# Substitutions in a nanobody against a Yoonia DUF1476 domain-containing protein

Target, the DUF1476 domain-containing protein from Yoonia: MNTLEERERAFEAKFAHDQEMQFNAIARRNHLLGEWAAALLDKNISETAAYADEIVKVGTAARDDSVILQKLAADLGPRVDGATLHAQMTTLLQEAKAQVLREC

Starting nanobody, numbered sequentially along the chain: QVQLVESGGGLVQAGGSLRLSCAASGRTSLVQVMGWFRQAQGKEREFVATIGRDDGSTYYTNSVKGRFTISRDDATNTVYLQMNSLKPEDTAIYYCAASRMSDTSFNKRRFFYYYWGQGTQVTVSS

Co-folded model of the target and the binder:
């Protein structure tokens, strides 16, 4: 009872603190974010794949999300405002975490 | 969505050969890369081989180079892993994997792959 609940909570806590899984979720979020931005830029399938790959590359080289935000803001221009961009980053991070969790 | 179904696993003696197949279905136009990972008992899932859709470029983990060959049949959206000169160390569950990403800098990493099969057991006895 308590021991089973304690083991489940310990597993979930270890999973949530797993640095590789966190890195994977952020990299996945960056790819999803690139796909979303590419759609707003009217890119075709091939162009979307290339753009999203570039967003992942930029994000994995960066210390934090400011580089991604600056690039997306520059590329999207007036198509979105900053509040929308920040909200999308949050939403897609939650989606990316869910995807990575299902893959374990 | 994309579904992946593996086949061809089994039991084989060391030095033997097996050929794994993975058929992709669903929105296969999204798939840019397909490949194989494996997971031995008590170990992390590790990269084995990958093949790019457009350029046909292949990449292998070092321990299988010269023994394993990945190939693709575009007409059927199927990838194959020909495994020759099998060793007991090759014993694992083999997973087919596919991605919407195409950047070769990341195609050996687990996060690169969006879609996964259920896996097929390969057992190599001595």
């Amino acid at each position: 009872m308590n021991t089973l609940e304690e083991r489940e909570r310990a597993f979930e806590a270890k999973f949530a603190h797993d640095q590789e899984m966190q890195f994977n979720a952020i990299a996945r979020r960056n790819h999803l974010l690139g796909e979303w931005a590419a759609a707003l830029l009217d890119k075709n399938i091939s162009e979307t794949a290339a753009y999203a790959d570039e967003i992942v590359k930029v994000g994995t080289a960066a210390r934090d999300d400011s580089v991604i935000l600056q690039k997306l803001a520059a590329d999207l221009g007036p198509r979105v405002d900053g509040a929308t961009l920040h909200a999308q980053m949050t939403t897609l991070l939650q989606e990316a975490k869910a995807q990575v969790l299902r893959e374990c | 969505q994309v579904q992946l179904v593996e086949s061809g696993g089994g039991l084989v003696q060391a030095g033997g050969s097996l050929r794994l197949s993975c058929a992709a279905s669903g929105r296969t136009s999204l798939v840019q890369v397909m490949g194989w990972f494996r997971q031995a008992q008590g170990k992390e899932r590790e990269f084995v081989a990958t093949i790019g859709r457009d350029d046909g470029s292949t990449y292998y983990t070092n321990s299988v180079k010269g023994r394993f060959t990945i190939s693709r049949d575009d007409a059927t959206n199927t990838v194959y892993l020909q495994m020759n000169s099998l060793k007991p160390e090759d014993t694992a569950i083999y997973y087919c994997a596919a991605s919407r990403m195409s950047d070769t800098s990341f195609n050996k990493r687990r996060f690169f792959y969006y879609y996964w099969g259920q896996g097929t057991q390969v057992t190599v006895s001595s």

All structures and outcomes here are computed predictions, and none has been tested by experiment.

## Y113T

The starting nanobody is the first template, meaning the best design so far. It cannot be placed reliably on the target, so the contacts of its CDR3 residue Y113 are unknown. What does Y113T do?

Prediction: The mutant is disfavored by the calculation, and the template stays. Its placement is also uncertain, so no contact explains the result.

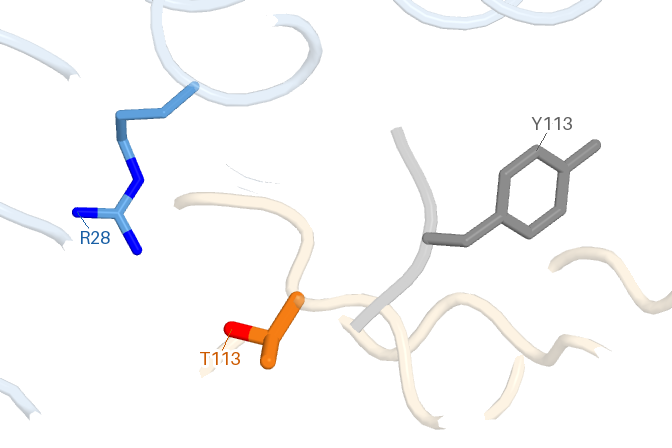
Y113T near target R28, with the template overlaid on the mutant's pose; the old side chain is gray, the new one orange and target residues blue. Throughout, dashed lines are the polar contacts of just the one model drawn; the text counts only contacts that most of the models share.

## R109T/F111W

Neither R109 nor F111, both in CDR3, has an identifiable partner on the target. What follows from removing the charge of one and enlarging the ring of the other?

Prediction: The pair is expected to reduce affinity and is dropped. The binding mode remains unresolved, and the two effects cannot be separated.

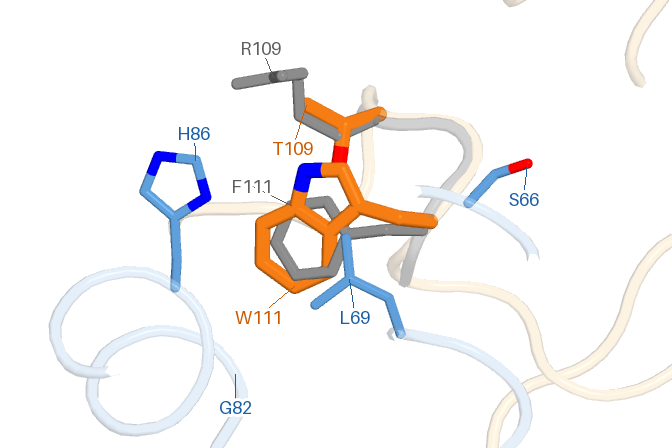
R109T/F111W with target S66, L69, G82 and H86, the template overlaid on the mutant's pose.

## V31I/R110P

This mutant enlarges V31 in CDR1 and puts a backbone-constraining proline in place of R110 in CDR3. What the old residues touch is unknown. How does it compare?

Prediction: Predicted binding is reduced, and neither substitution is kept. There is no dependable interface from which to read a cause.

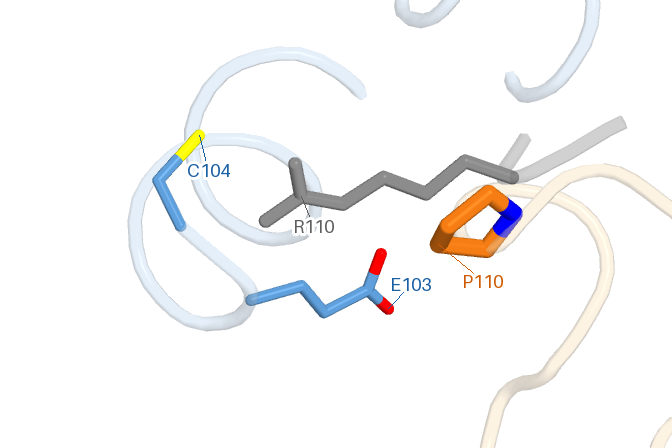
R110P with target E103 and C104.

## D103R/Y114L

In CDR3, D103R reverses a charge and Y114L exchanges an aromatic side chain for an aliphatic one. Neither old residue has defined contacts. What is the effect?

Prediction: The calculation prefers the template. The mutant has no clear position on the target, leaving the reason open.

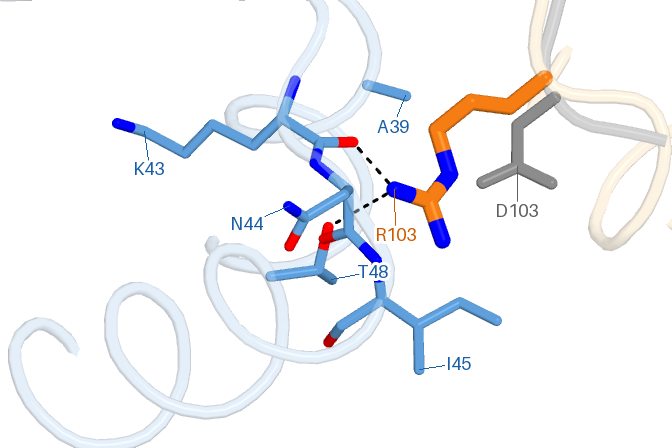
D103R with target A39, K43, N44, I45 and T48, the template overlaid on the mutant's pose.

## D103R/Y114W

The same two nanobody positions change, with their original partners still unknown. What if the charge reversal comes with a larger aromatic at 114?

Prediction: This pair is also disfavored, again without a settled binding mode. Both mutants share D103R, but it is never tested alone and cannot be singled out.

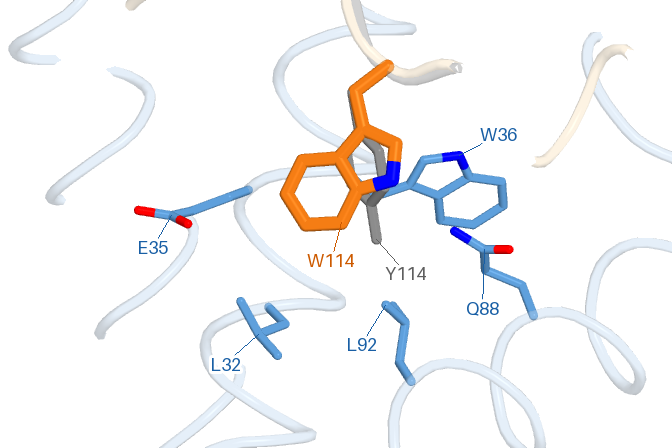
Y114W with target L32, E35, W36, Q88 and L92, the template overlaid on the mutant's pose.

## S29G/F111L

S29G allows more backbone flexibility in CDR1, while F111L removes a ring from CDR3. No contacts can be assigned to either old residue. Which way does the calculation go?

Prediction: The substitutions are expected to reduce affinity and are set aside. The modelled complex is too uncertain to say why.

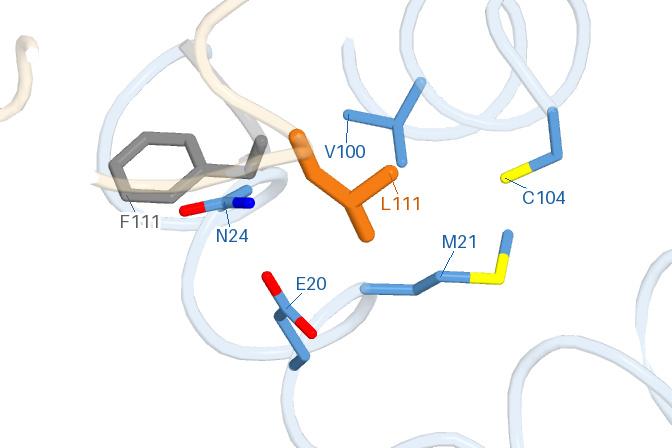
F111L with target E20, M21, N24, V100 and C104, the template overlaid on the mutant's pose.

## R109N/F111R

Nanobody R109 and F111 still have no known partners. What happens when 109 becomes a neutral amide and a positive charge replaces the ring at 111?

Prediction: Predicted binding is reduced, so the template keeps both residues. Neither new side chain can be located reliably against the target.

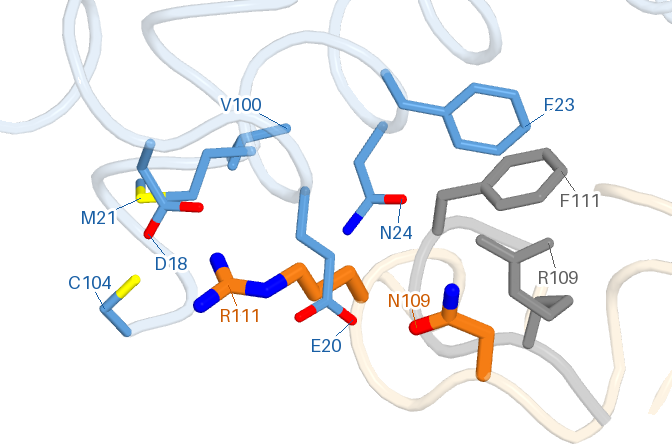
R109N/F111R with target D18, E20, M21, F23, N24, V100 and C104.

## S29L/Y113M

Here leucine replaces the small, polar S29 in CDR1, and flexible methionine replaces Y113 in CDR3. The original contacts are undetermined. How do these hydrophobic replacements fare?

Prediction: The mutant is disfavored and is not carried forward. Its placement stays ambiguous, and either substitution could be responsible.

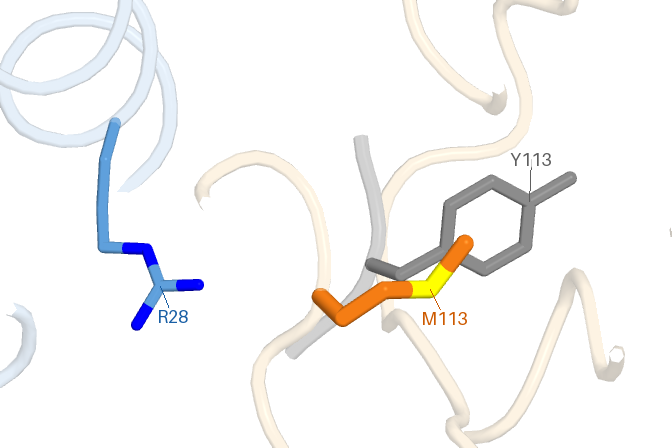
Y113M with target R28.

## Y113I

Nanobody Y113, its contacts still undefined, now changes alone. What does a branched hydrophobic side chain do here?

Prediction: Y113I is expected to reduce affinity, with no trustworthy contacts to explain it. Threonine and isoleucine each fall short of tyrosine, which may reflect loss of the ring or poor tolerance of branching near the backbone. The template stays.

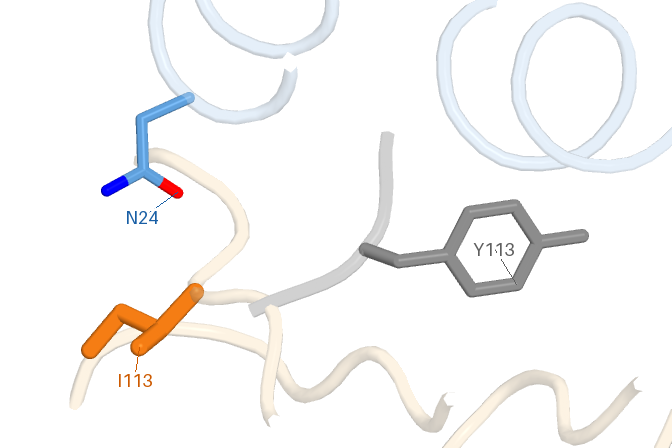
Y113I with target N24, the template overlaid on the mutant's pose.

## M101W/F106Y

In CDR3, M101W replaces a flexible chain with a broad indole ring, and F106Y adds a hydroxyl. Neither old residue has assignable contacts. What does the combination do?

Prediction: Predicted binding is greatly improved, and this mutant becomes the template. The nanobody now takes a well-defined position on the target's helices. Its W101 lies against target A27, R28, H31 and V56, and its Y106 rests on target F23.

The indole plausibly covers the small hydrophobic A27 and V56 while offering a flat face to R28 and H31. Y106 supplies an aromatic partner for F23. Because the substitutions arrive together, the gain belongs to the pair.

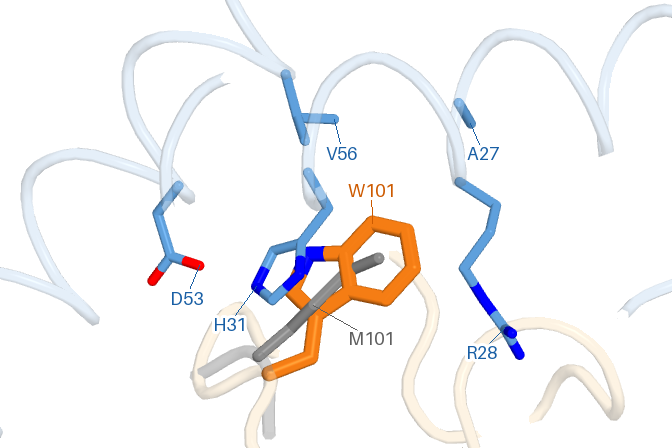
M101W with target A27, R28, H31, D53 and V56.

## D103S

In this template, D103 of CDR3 sits against target D53 and hydrogen-bonds to it through the nanobody backbone. What happens with a smaller, neutral serine?

Prediction: D103S is favored by the calculation and joins the template. S103 only grazes target D53, without the backbone hydrogen bond, while nanobody R110 gains contact with target C104. A likely explanation is that relieving repulsion between two nearby carboxylates is worth more than the lost bond.

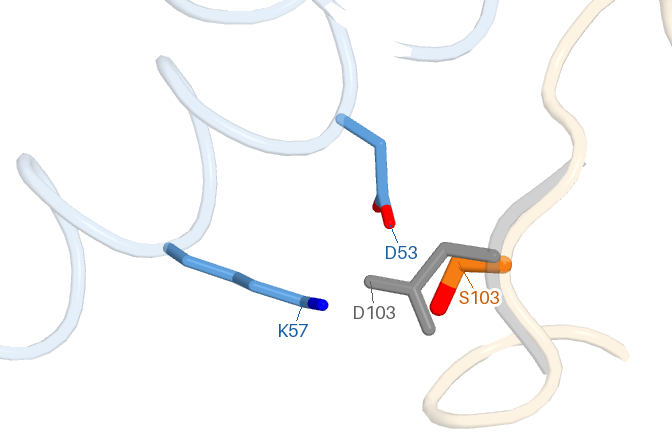
D103S with target D53 and K57.

## Y106S

Y106 in CDR3 now both contacts target F23 and hydrogen-bonds to target T60. Serine has a hydroxyl but no ring. How does the exchange turn out?

Prediction: Y106S is expected to reduce affinity sharply, and the template keeps Y106. The mutant no longer has a reliable placement. Serine is probably too short to cover F23 or to reach T60 from the same backbone position, so a hydroxyl alone appears insufficient.

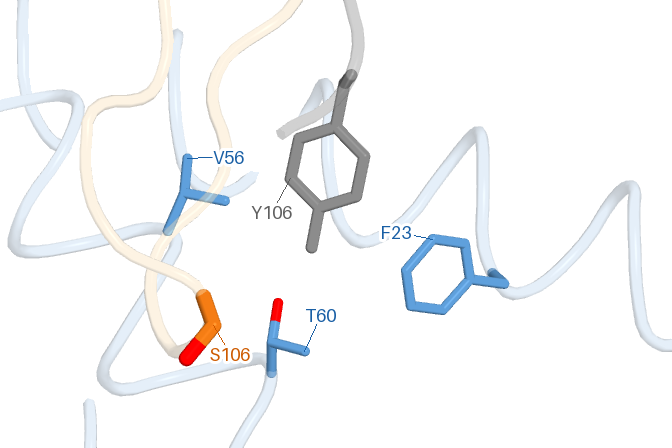
Y106S with target F23, V56 and T60, the mutant overlaid on the template's pose.

## F112Y/Y114S

In CDR3, F112 only brushes target R28. Y114 lies against target R28, H31 and L32 and hydrogen-bonds to H31. What comes of adding a hydroxyl at 112 and removing the ring at 114?

Prediction: The mutant is strongly disfavored and is discarded. Its binding mode becomes uncertain. Losing the broad contact of Y114 is the likelier cause, although an effect of F112Y cannot be excluded.

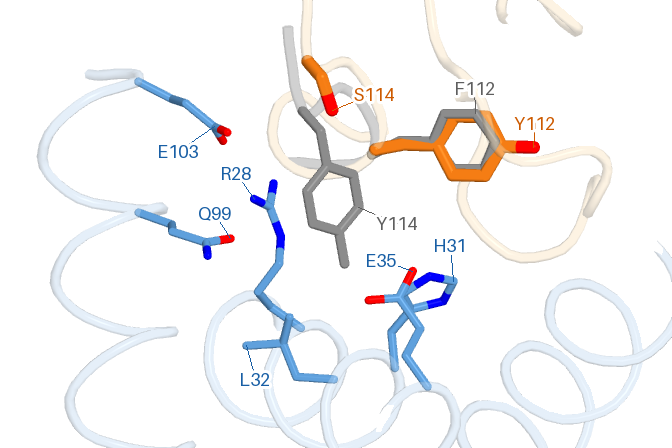
F112Y/Y114S with target R28, H31, L32, E35, Q99 and E103.

## S29L/L30I

In CDR1, S29 makes glancing contact with target I45, and L30 rests against the same residue. What is the result of making 29 hydrophobic and moving the side-chain branch at 30?

Prediction: The pair is expected to enhance affinity and enters the template. L29 still only skims target I45, and I30 sits against it as L30 did, so the contacts do not explain the gain. A better hydrophobic fit near I45 or a shift in loop shape is possible. S29L also appears in the disfavored S29L/Y113M mutant, on a different template, and neither pairing isolates its effect.

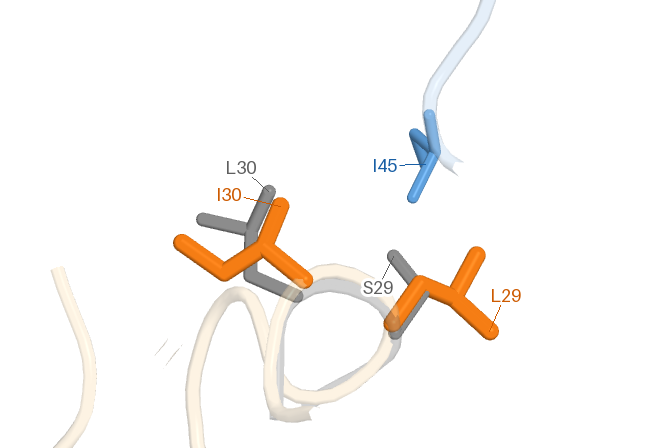
S29L/L30I with target I45.

## R110P

R110 in CDR3 hydrogen-bonds to the backbone of target E103, in a loop at the target's C-terminal end. What does proline do as the sole substitution?

Prediction: Predicted binding is greatly reduced, and R110 is retained. The mutant's position on the target is no longer clear. Proline cannot donate the hydrogen bond, and its rigid ring may distort CDR3. The result agrees in direction with V31I/R110P, and here the proline alone accounts for it.

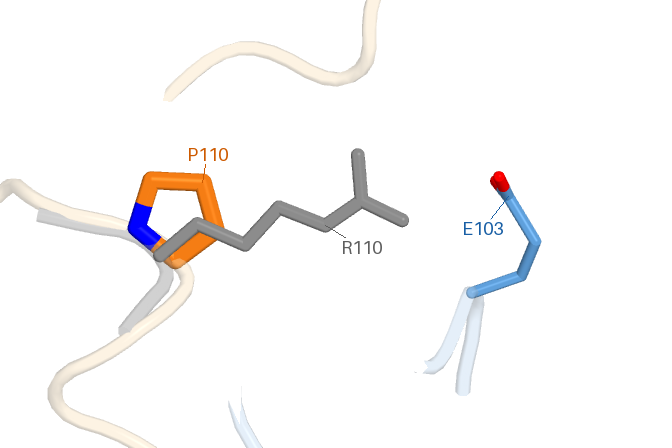
R110P with target E103, the mutant overlaid on the template's pose.

## Y106I/F112E

Nanobody Y106 contacts target F23 and hydrogen-bonds to T60, while nanobody F112 lightly touches target R28. How does an aliphatic residue at 106 fare alongside a negative charge at 112?

Prediction: The calculation heavily disfavors the pair, and the template stands. No dependable binding mode remains, so there is no evidence of a salt bridge from E112 to target R28. As with Y106S, loss of the tyrosine is a plausible cause, though F112E may contribute.

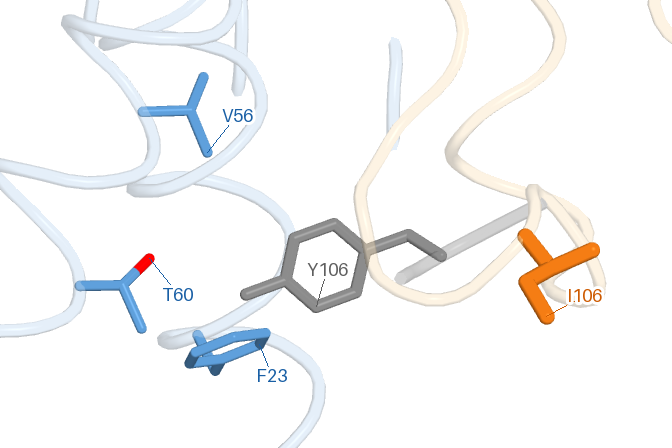
Y106I with target F23, V56 and T60, the mutant overlaid on the template's pose.

## S29L/L30I/M101W/D103S/F106Y

The best design overall carries these five substitutions, and its predicted binding is greatly improved over that of the starting nanobody.

Its sequence: QVQLVESGGGLVQAGGSLRLSCAASGRTLIVQVMGWFRQAQGKEREFVATIGRDDGSTYYTNSVKGRFTISRDDATNTVYLQMNSLKPEDTAIYYCAASRWSSTSYNKRRFFYYYWGQGTQVTVSS

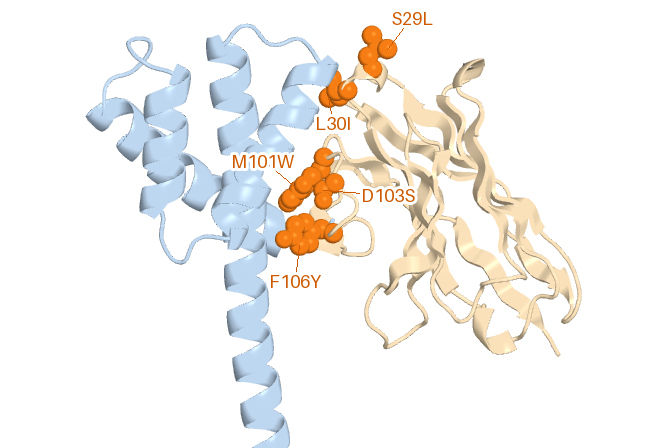
The whole final complex, with the target pale blue, the nanobody pale orange and the side chains that differ from the start as orange spheres.

## What the predictions favor against this target

The predictions favor large aromatic side chains in CDR3, laid across the target's helices. Nanobody W101 covers target A27, R28, H31 and V56, and nanobody F111 meets target N24 and A27. Two nanobody tyrosines combine packing with hydrogen bonding: Y106 lies on target F23 and bonds to T60, while Y114 lies on target R28, H31 and L32 and bonds to H31.

Nanobody arginines supply polar contacts around these rings. R100 forms a salt bridge with target E35, R109 forms one with target E20 and hydrogen-bonds to N24, and R110 bonds to the backbone of target E103. The nanobody backbone at F111 and Y113 hydrogen-bonds to target R28. At nanobody position 103, beside target D53, small neutral serine is preferred to aspartate.

In CDR1, the hydrophobic pair L29 and I30 is favored near target I45, and Q32 rests against target A49. Nanobody Q32 and R100 are never varied, so their roles rest on the modelled structure alone.

The calculations argue most strongly against serine at nanobody position 106, proline at 110, and the paired changes that replace F112 while removing the ring at 106 or 114. Mutants altering R109, F111 or Y113 are also disfavored, though only the poorly placed starting design is used to test them. Overall, the predictions favor keeping the aromatic surface and its neighboring arginines intact, with no negative charge facing target D53.